Mutating an antibody Fv against a phage protein

The antibody covered a surface of the target, a phage protein, made up of a largely nonpolar patch where strands meet a helix, along with nearby loops and the C-terminal tail. All structures and binding effects described here were predicted by computation, and none was measured.

Target sequence: MTEFDIGEFYIHGDAREVDGEFQAVIIMRAKPPLTTVTAHQVEKDRWFKTVDAAAVAAKEAAKALKTAVDSGALNS

Starting Fv: VH: QVQLVQSGAEVKKPGSSVKVSCKASGGEFDYVADSWVRQAPGQGLEYLGWIISDFGLKKYNEKFKGRVTITADKSTSTAYMELSSLRSEDTAVYYCARHPVFDEGQSERSNYWGQGTMVTVSS VL: DVVMTQSPLSLPVTLGQPASISCRSSQSLVDEDGDTELYWFQQRPGQSPRRLIYKASNRASGVPDRFSGSGSGTDFTLKISRVEAEDVGVYYCMQSLQFPVTFGQGTKLEIK

Backbone model:
């Protein structure tokens, strides 16, 4: 699991199964003493055939979010 | 096809605050980043900060020492920038810019700018 | 903060002639993936900025092919092969490797 520090949160990419499909998600974990954990689906229009494909997409998305946080949001 | 329309020009007194809005229409991105940049008359560009509201993330240029607040309202697709304790050197055109956070399979992410909002601070 | 330094700051050019604008960063702009986080923007008189070049050398959509970017590390160049009247404006380089995003001072291109 590749985890990125974005300040008030740690983030990583994960795959989750919903109704026989796989979704790519970014998991955001608040740092202690907070315990909040949230999941944010990415590539919402894309169906993933395998858990591995979703996990790869999720890892790439988590890295892209880390980059956006580090550099500001004008790059592309 | 995304359009960013900003609120109108403002004349403010020193010590007051200004809140500039930036409403987006067109284009469909799951996650967007909204940035704010300003340009004093005859000067270059200066970055204020950004928000990625769907993740609850924001960051401000420390040069403004907590005078900048950036917010967004997803239901109206509108981002806001508020600058408090205004000084004459805050006189500038304020721009919002938007782009998707993720490339979503594209090699180039779109980069859209509002028309600018002139804020004049004078006594 | 990463300091971005442009030269020249004023660039009078004869219509139809080439133009070249230099940008230097105070540190390398190459990220961990090998991409160069250097961007060029054009601001025509009375307009908001427009992105011309992304990641040092790639033309943004809708930008004429007379514009090209080059360079790596800390030294970058924007070139216009044949300046047209519509190219009048101020050109900025921008880095987005490290927060805060920073811009060069701008190069004002004018037709003489």
């Amino acid at each position: 699991m590749t985890e990125f520090d974005i300040g008030e949160f740690y983030i990583h990419g994960d795959a989750r199964e919903v109704d026989g499909e796989f979704q790519a998600v970014i998991i955001m974990r608040a740092k202690p003493p907070l315990t909040t954990v949230t999941a944010h689906q990415v590539e919402k229009d894309r169906w993933f055939k395998t858990v591995d494909a979703a996990a790869v997409a999720a890892k790439e998305a988590a890295k892209a979010l880390k980059t956006a946080v580090d550099s500001g949001a004008l790059n592309s | 096809q995304v359009q960013l329309v900003q609120s109108g020009a403002e004349v403010k007194k020193p010590g007051s605050s200004v809140k500039v809005s930036c409403k987006a229409s067109g284009g469909e991105f799951d996650y967007v980043a909204d940035s704010w940049v300003r340009q004093a008359p005859g000067q270059g560009l200066e970055y204020l900060g950004w928000i990625i509201s769907d993740f609850g993330l924001k960051k401000y240029n420390e040069k403004f020492k907590g005078r900048v607040t950036i917010t967004a309202d997803k239901s109206t697709s509108t981002a806001y920038m508020e600058l408090s304790s205004l000084r004459s050197e805050d006189t500038a055109v304020y721009y919002c810019a938007r782009h998707p956070v993720f490339d979503e399979g594209q090699s180039e992410r779109s980069n859209y700018w509002g028309q600018g909002t002139m804020v004049t601070v004078s006594s | 903060d990463v300091v971005m330094t442009q030269s020249p700051l004023s660039l009078p050019v004869t219509l139809g002639q080439p133009a070249s604008i230099s940008c230097r960063s105070s540190q390398s702009l190459v990220d961990e993936d090998g991409d160069t986080e250097l961007y060029w923007f054009q601001q025509r008189p009375g307009q908001s900025p427009r992105r011309l070049i992304y990641k040092a050398s790639n033309r943004a959509s809708g930008v004429p092919d007379r514009f090209s970017g080059s360079g790596s590390g800390t030294d970058f160049t924007l070139k216009i092969s044949r300046v047209e009247a519509e190219d009048v404006g101020v050109y900025y380089c921008m880095q987005s490797l490290q927060f805060p995003v920073t811009f060069g001072q701008g190069t004002k291109l004018e037709i003489k």

Residues were numbered sequentially along each chain, not by an antibody numbering scheme. Each variant was made from the best design so far, called the template, and compared with it.

1. Heavy-chain Y31W with light-chain S96Q scored far below the starting template. The tyrosine, in CDR-H1, had hydrogen-bonded to the backbone of target Q41 and rested against K44, whereas tryptophan lay on target I26 and V42 without that bond. In CDR-L3, glutamine traded a hydrogen bond to target S71 for bonds to the L74 and N75 backbone and broader packing on the tail. Either mutation could have caused the drop.

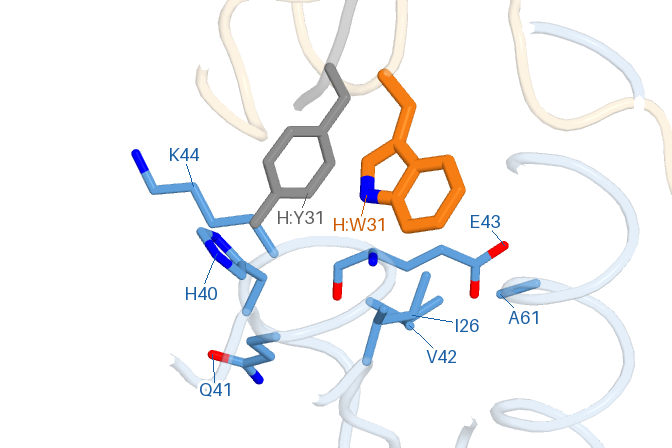
Heavy-chain Y31W is shown near target I26, Q41, V42 and K44, with the old side chain gray, the new one orange and target residues blue. These views use one predicted model apiece and draw its polar contacts as dashes; some don't hold up in repeat predictions, and the text doesn't count them.

2. Heavy-chain I52M/V101L increased predicted affinity and became the template. In CDR-H2, isoleucine had only grazed target L65, while methionine packed against A68 and V69, suggesting that a longer, flexible side chain reached the nonpolar helix face more easily. The CDR-H3 leucine remained marginal, like the valine before it. Elsewhere, heavy-chain D30 gained a salt bridge to target K44, and heavy-chain L57 lost contact with target L65.

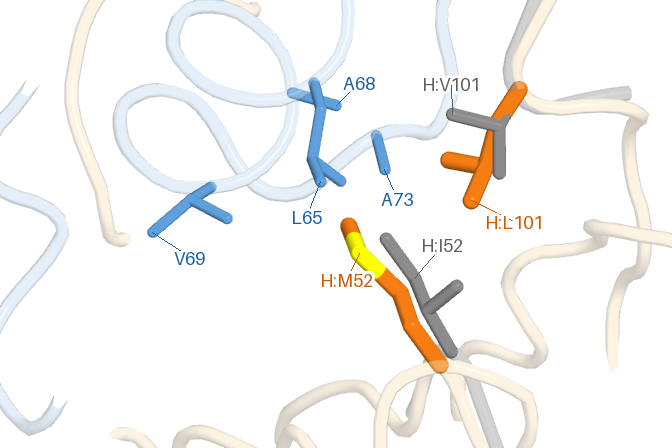
Heavy-chain I52M/V101L is shown with target L65, A68, V69 and A73.

3. Combining heavy-chain D54H with light-chain D33A decreased predicted affinity sharply. The CDR-H2 histidine settled against target H40, which aspartate had hardly reached, but alanine in CDR-L1 gave up the salt bridge to target K63 and made no lasting contact. Losing the charge pair was a plausible cause, although its effect was not isolated.

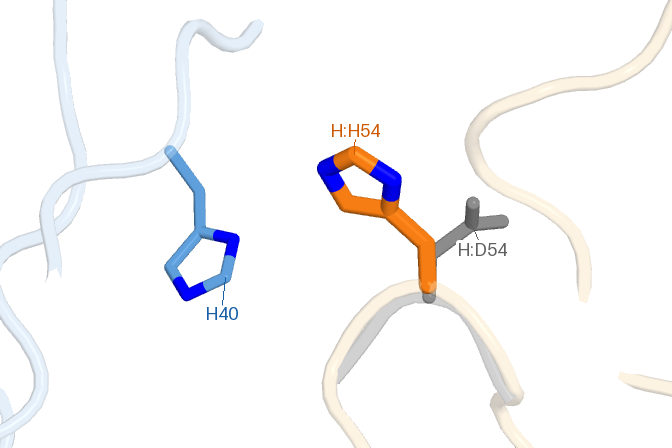
Heavy-chain D54H is shown beside target H40.

4. Heavy-chain F55M/H99F fell far below the template. In CDR-H2, methionine kept the original ring's contacts with target M28, H40 and L65 but missed I26. In CDR-H3, phenylalanine still lay along the tail, but had no polar group to replace histidine's hydrogen bond to the target A73 backbone. Heavy-chain Y31 also lost its bond to target Q41.

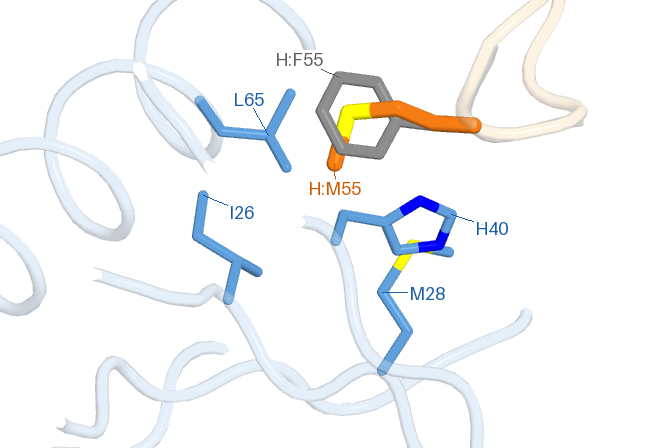
Heavy-chain F55M is shown among target I26, M28, H40 and L65.

5. Heavy-chain Y31H with light-chain E32D left predicted affinity essentially unchanged, and the template was kept. Histidine preserved the hydrogen bond to the target Q41 backbone while touching V42 instead of H40 and K44, so the tyrosine's particular packing appeared replaceable. The shorter acid in CDR-L1 lost only a glancing contact with target K63.

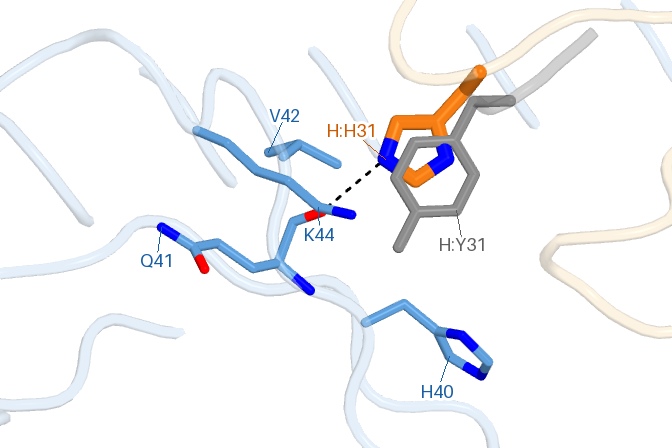
Heavy-chain Y31H is shown with target H40, Q41, V42 and K44.

6. With heavy-chain Y31W and light-chain V101S, predicted affinity decreased greatly. Tryptophan kept the bond to the target Q41 backbone this time and packed against Q41 and V42. The CDR-L3 serine replaced valine's packing on target G72 with a hydrogen bond to the S71 backbone, and heavy-chain Y47 switched its bond from target G72 to A73. The bulky indole or the disturbed fit around the tail may have been responsible.

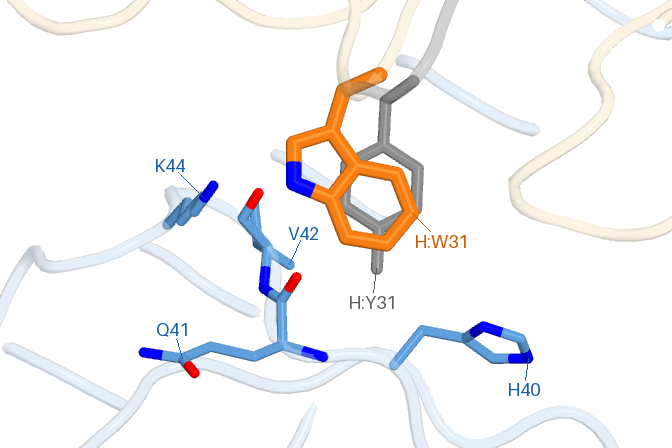
Heavy-chain Y31W is shown near target H40, Q41, V42 and K44.

7. The variant carrying heavy-chain F102Y and light-chain D33Y scored far below the template. The CDR-H3 phenylalanine had nestled among target I26, V42, A61, A64 and L65. Tyrosine instead met target E43, E60 and A61, perhaps because its hydroxyl was poorly suited to the nonpolar pocket. The light-chain tyrosine touched target K63 but could not form a salt bridge, and heavy-chain Y31 lost its bond to target Q41.

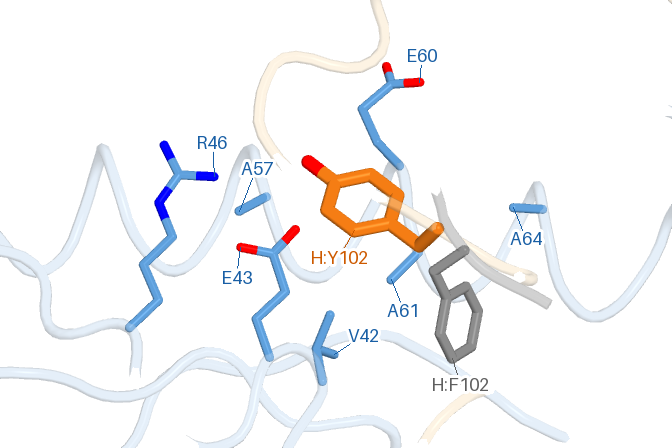
Heavy-chain F102Y is shown with target V42, E43, E60, A61 and A64.

8. Heavy-chain F55Y with light-chain E32G produced a large decrease in predicted affinity. Tyrosine retained the ring's contacts with target I26, M28, H40 and L65, and glycine lost only a faint contact with target K63, so the contacts did not explain the result. Burying a hydroxyl or loosening CDR-L1 might have carried a cost.

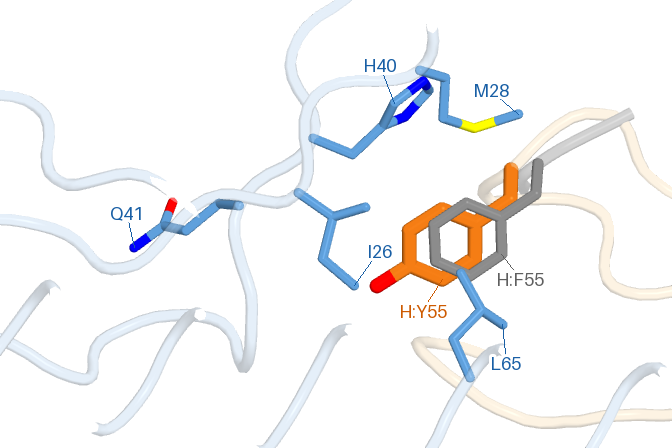
Heavy-chain F55Y is shown among target I26, M28, H40 and L65.

9. Heavy-chain H99R/E108D scored above the template and replaced it. Arginine gave up histidine's hydrogen bond to the target A73 backbone but extended its packing from A73 and L74 to N75. Neither acid at heavy-chain 108 made steady contact. Heavy-chain N111 gained contact with target L74, while heavy-chain D30 lost its salt bridge to target K44. Fuller coverage of the tail may have helped, though an indirect effect of the aspartate on CDR-H3 remained possible.

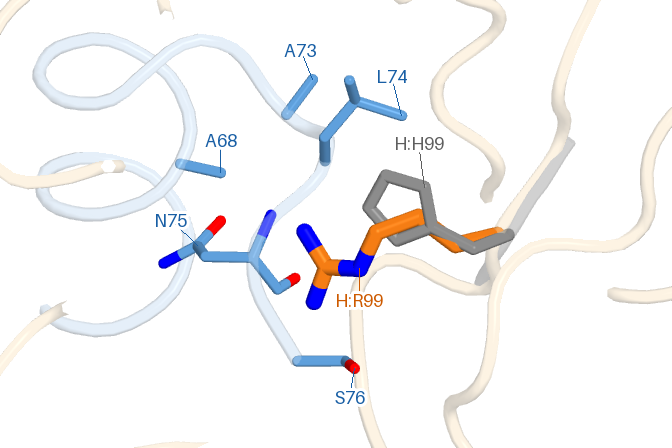
Heavy-chain H99R is shown alongside target A73, L74, N75 and S76.

10. Heavy-chain R99K/N111Y decreased predicted affinity. Lysine hydrogen-bonded to the target N75 backbone and touched N75 and S76, leaving behind arginine's contacts with A73 and L74. Tyrosine stayed against target L74 but lacked the backbone hydrogen bond that asparagine made in the template. Either change could have worsened the fit around the tail.

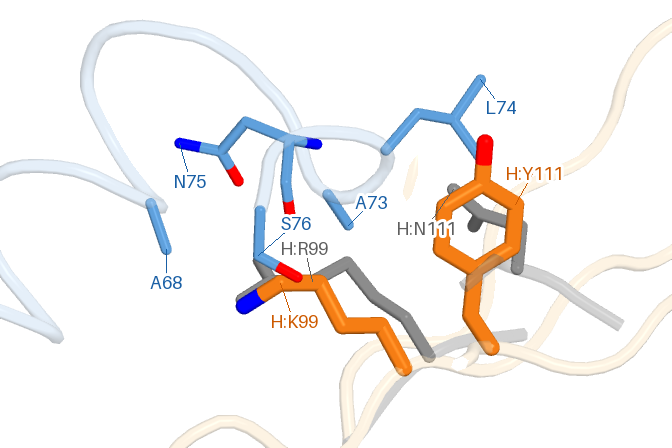
Heavy-chain R99K/N111Y is shown with target A73, L74, N75 and S76.

11. Heavy-chain R99L with light-chain L97N scored far below the template. Arginine had lain along target A73, L74 and N75, while the CDR-L3 leucine had merely brushed target D70 and S71. The variant could not be placed reliably on the target, so there were no new contacts to interpret.

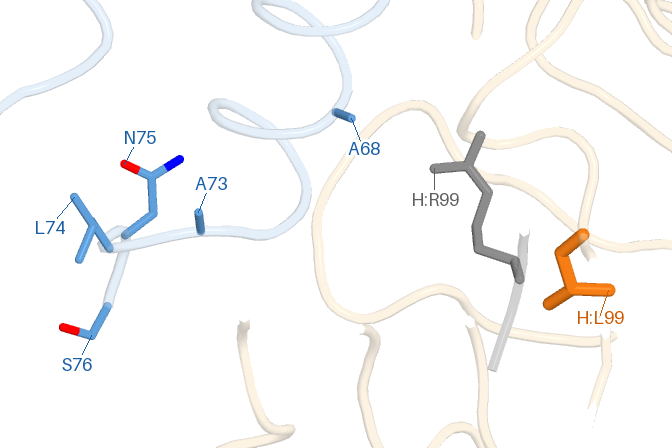
Heavy-chain R99L is shown with target A68, A73, L74, N75 and S76.

12. With heavy-chain N111L and light-chain Y39Q, predicted affinity increased, and both mutations entered the template. Leucine lost asparagine's hydrogen bond to the target L74 backbone and scarcely touched that residue. The CDR-L1 glutamine, replacing a tyrosine that had rested on target N75, now bonded to the L74 backbone instead. Heavy-chain R99 also gained a hydrogen bond to target N75, and light-chain Y54 met target S76. Together the mutations seemed to give the tail better-placed polar partners.

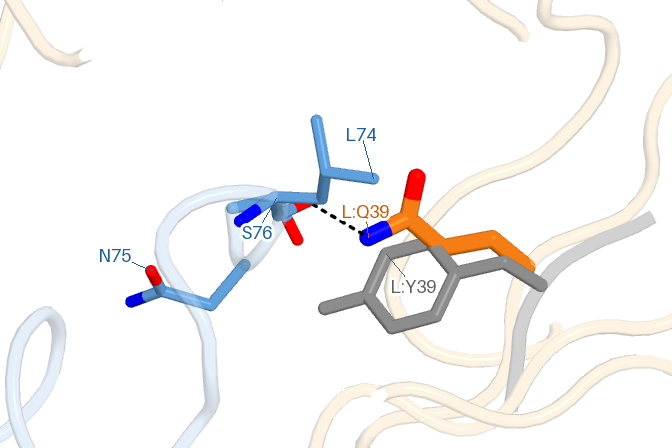
Light-chain Y39Q is shown beside target L74, N75 and S76.

13. Heavy-chain F55D with light-chain K55S decreased predicted affinity steeply. Aspartate held none of phenylalanine's contacts with target I26, M28, H40 and L65, and heavy-chain M52 came away from target A68 and V69. In CDR-L2, serine skimmed target S76 just as lysine had. The likelier cause was therefore a small charged group replacing a ring on a mostly nonpolar patch.

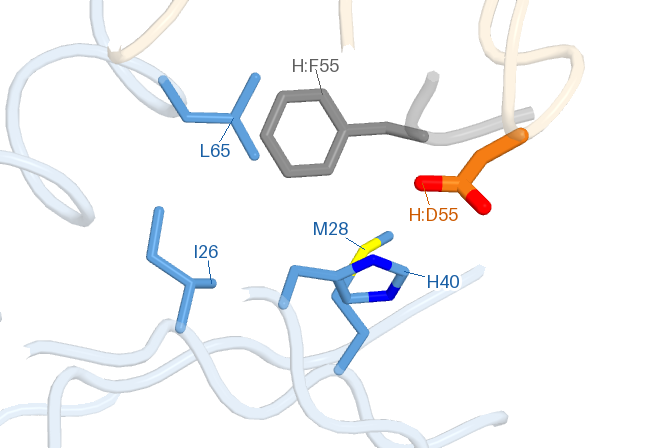
Heavy-chain F55D is shown with target I26, M28, H40 and L65.

14. Pairing heavy-chain M52W with light-chain F99K put the variant far below the template. Tryptophan kept contact with target A68 and A73 but exchanged V69 for L65. In CDR-L3, lysine touched target D70 but lost phenylalanine's backbone-to-backbone bond to it, along with the packing on G72. Heavy-chain Y47 also lost its bond to target G72, suggesting a poorer fit where the helix meets the tail.

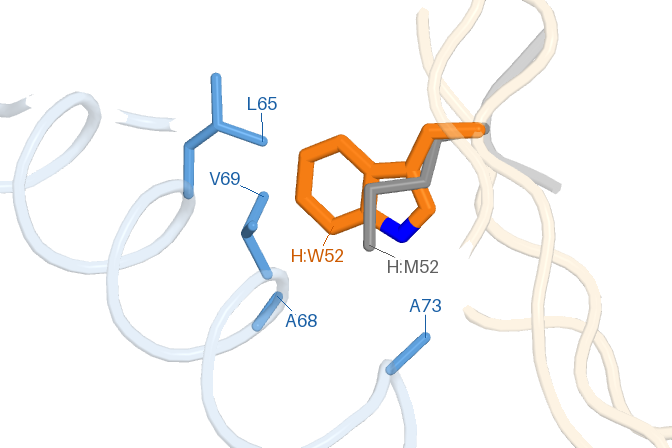
Heavy-chain M52W is shown near target L65, A68, V69 and A73.

15. Heavy-chain M52I/E104S scored about level with the template and was not carried forward. The restored isoleucine only grazed target L65 and A68, where methionine had packed against A68, V69 and A73. Serine in CDR-H3 dropped glutamate's contact with target E43. Either methionine mattered less than its contacts implied, or removing an acid next to another acid offset its loss.

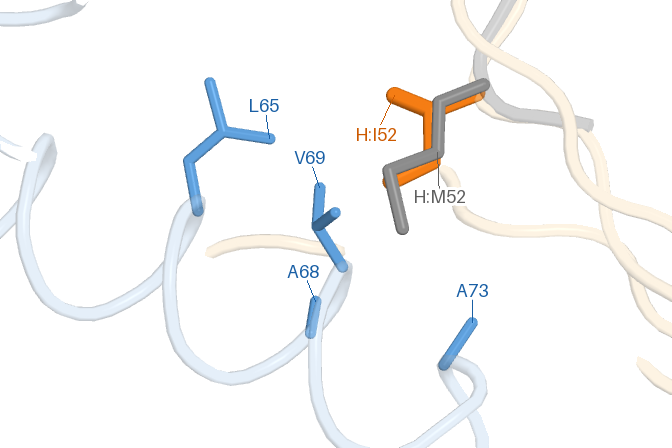
Heavy-chain M52I is shown with target L65, A68, V69 and A73.

16. Heavy-chain Y31N/R109K made no appreciable difference to predicted affinity, so the template stood. Asparagine lost the ring's packing on target H40 but hydrogen-bonded to the backbone of Q41 and V42, which may have compensated. The CDR-H3 lysine lightly touched target S76, whereas arginine had made no stable contact.

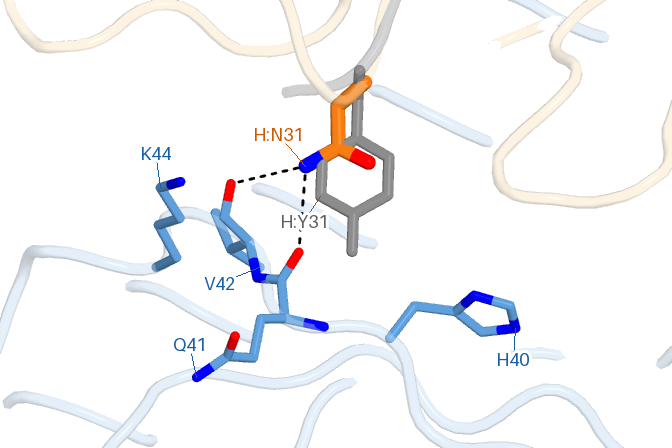
Heavy-chain Y31N is shown beside target H40, Q41, V42 and K44.

17. Heavy-chain Y31N with light-chain S96A scored on a par with the template, which was again retained. Asparagine made the same exchange of target H40 packing for backbone bonding at Q41 and V42. Alanine rested against target N75 as serine had, suggesting that the serine hydroxyl contributed little there.

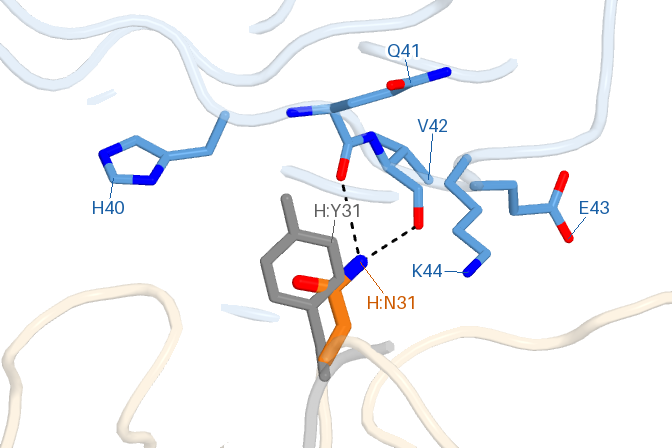
Heavy-chain Y31N is shown with target H40, Q41, V42, E43 and K44.

18. Heavy-chain F55S with light-chain E32G brought a large decrease in predicted affinity. The antibody shifted on the target, leaving serine against target E8 and F9, away from the patch that phenylalanine had covered. Heavy-chain F102 picked up target M28 and H40, but heavy-chain Y31 lost its bond to target Q41, and heavy-chain M52 left target A68 and A73. Glycine lost only a marginal contact with target K63. The missing ring may have helped hold the antibody in position.

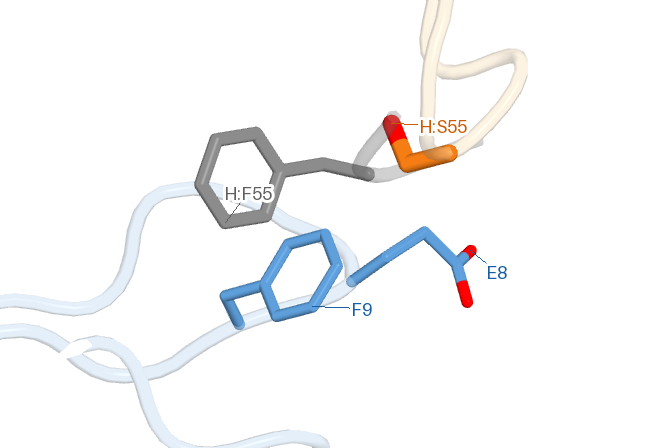
Heavy-chain F55S is shown near target E8 and F9, with the old binder laid onto the new pose.

The best design was variant 12, which carried heavy-chain I52M/H99R/V101L/E108D/N111L and light-chain Y39Q. It scored far above the starting Fv, and its interface was predicted with confidence.

Final Fv: VH: QVQLVQSGAEVKKPGSSVKVSCKASGGEFDYVADSWVRQAPGQGLEYLGWIMSDFGLKKYNEKFKGRVTITADKSTSTAYMELSSLRSEDTAVYYCARRPLFDEGQSDRSLYWGQGTMVTVSS VL: DVVMTQSPLSLPVTLGQPASISCRSSQSLVDEDGDTELQWFQQRPGQSPRRLIYKASNRASGVPDRFSGSGSGTDFTLKISRVEAEDVGVYYCMQSLQFPVTFGQGTKLEIK

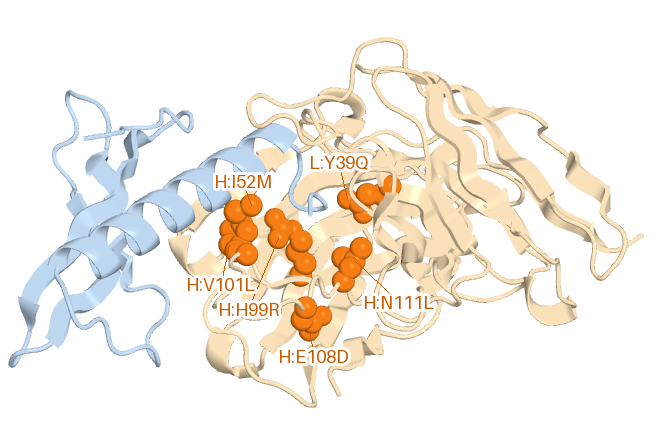
The whole final complex is shown with the target pale blue, the binder pale orange and the side chains that differ from the start as orange spheres.

Because mutations came in pairs, the preferences of single positions remained inferences. On the nonpolar patch, the predictions favored phenylalanine at heavy-chain 55, over target I26, M28, H40 and L65, and at heavy-chain 102, between the strands and the helix. Heavy-chain W50, M52 and L57 extended this packing, although the need for methionine was uncertain. At the edges, the predictions favored light-chain D33 opposite target K63, and a hydrogen-bond donor at heavy-chain 31 for the target Q41 backbone. Tyrosine, histidine and asparagine all served there, while both tryptophan variants fared poorly.

Along the tail, the predictions favored combining nonpolar packing with hydrogen bonds to the backbone. Heavy-chain Y47 and light-chain M94 and V101 packed around target L74, and light-chain F99 held target D70 and G72. Heavy-chain R99 and light-chain Q39 supplied polar partners for target A73 through N75, in a design with leucine at heavy-chain 111. The predictions argued against polar replacements for either heavy-chain phenylalanine, against losing the salt bridge to target K63, and against a nonpolar residue at heavy-chain 99, where even the lysine variant fell short of the arginine template.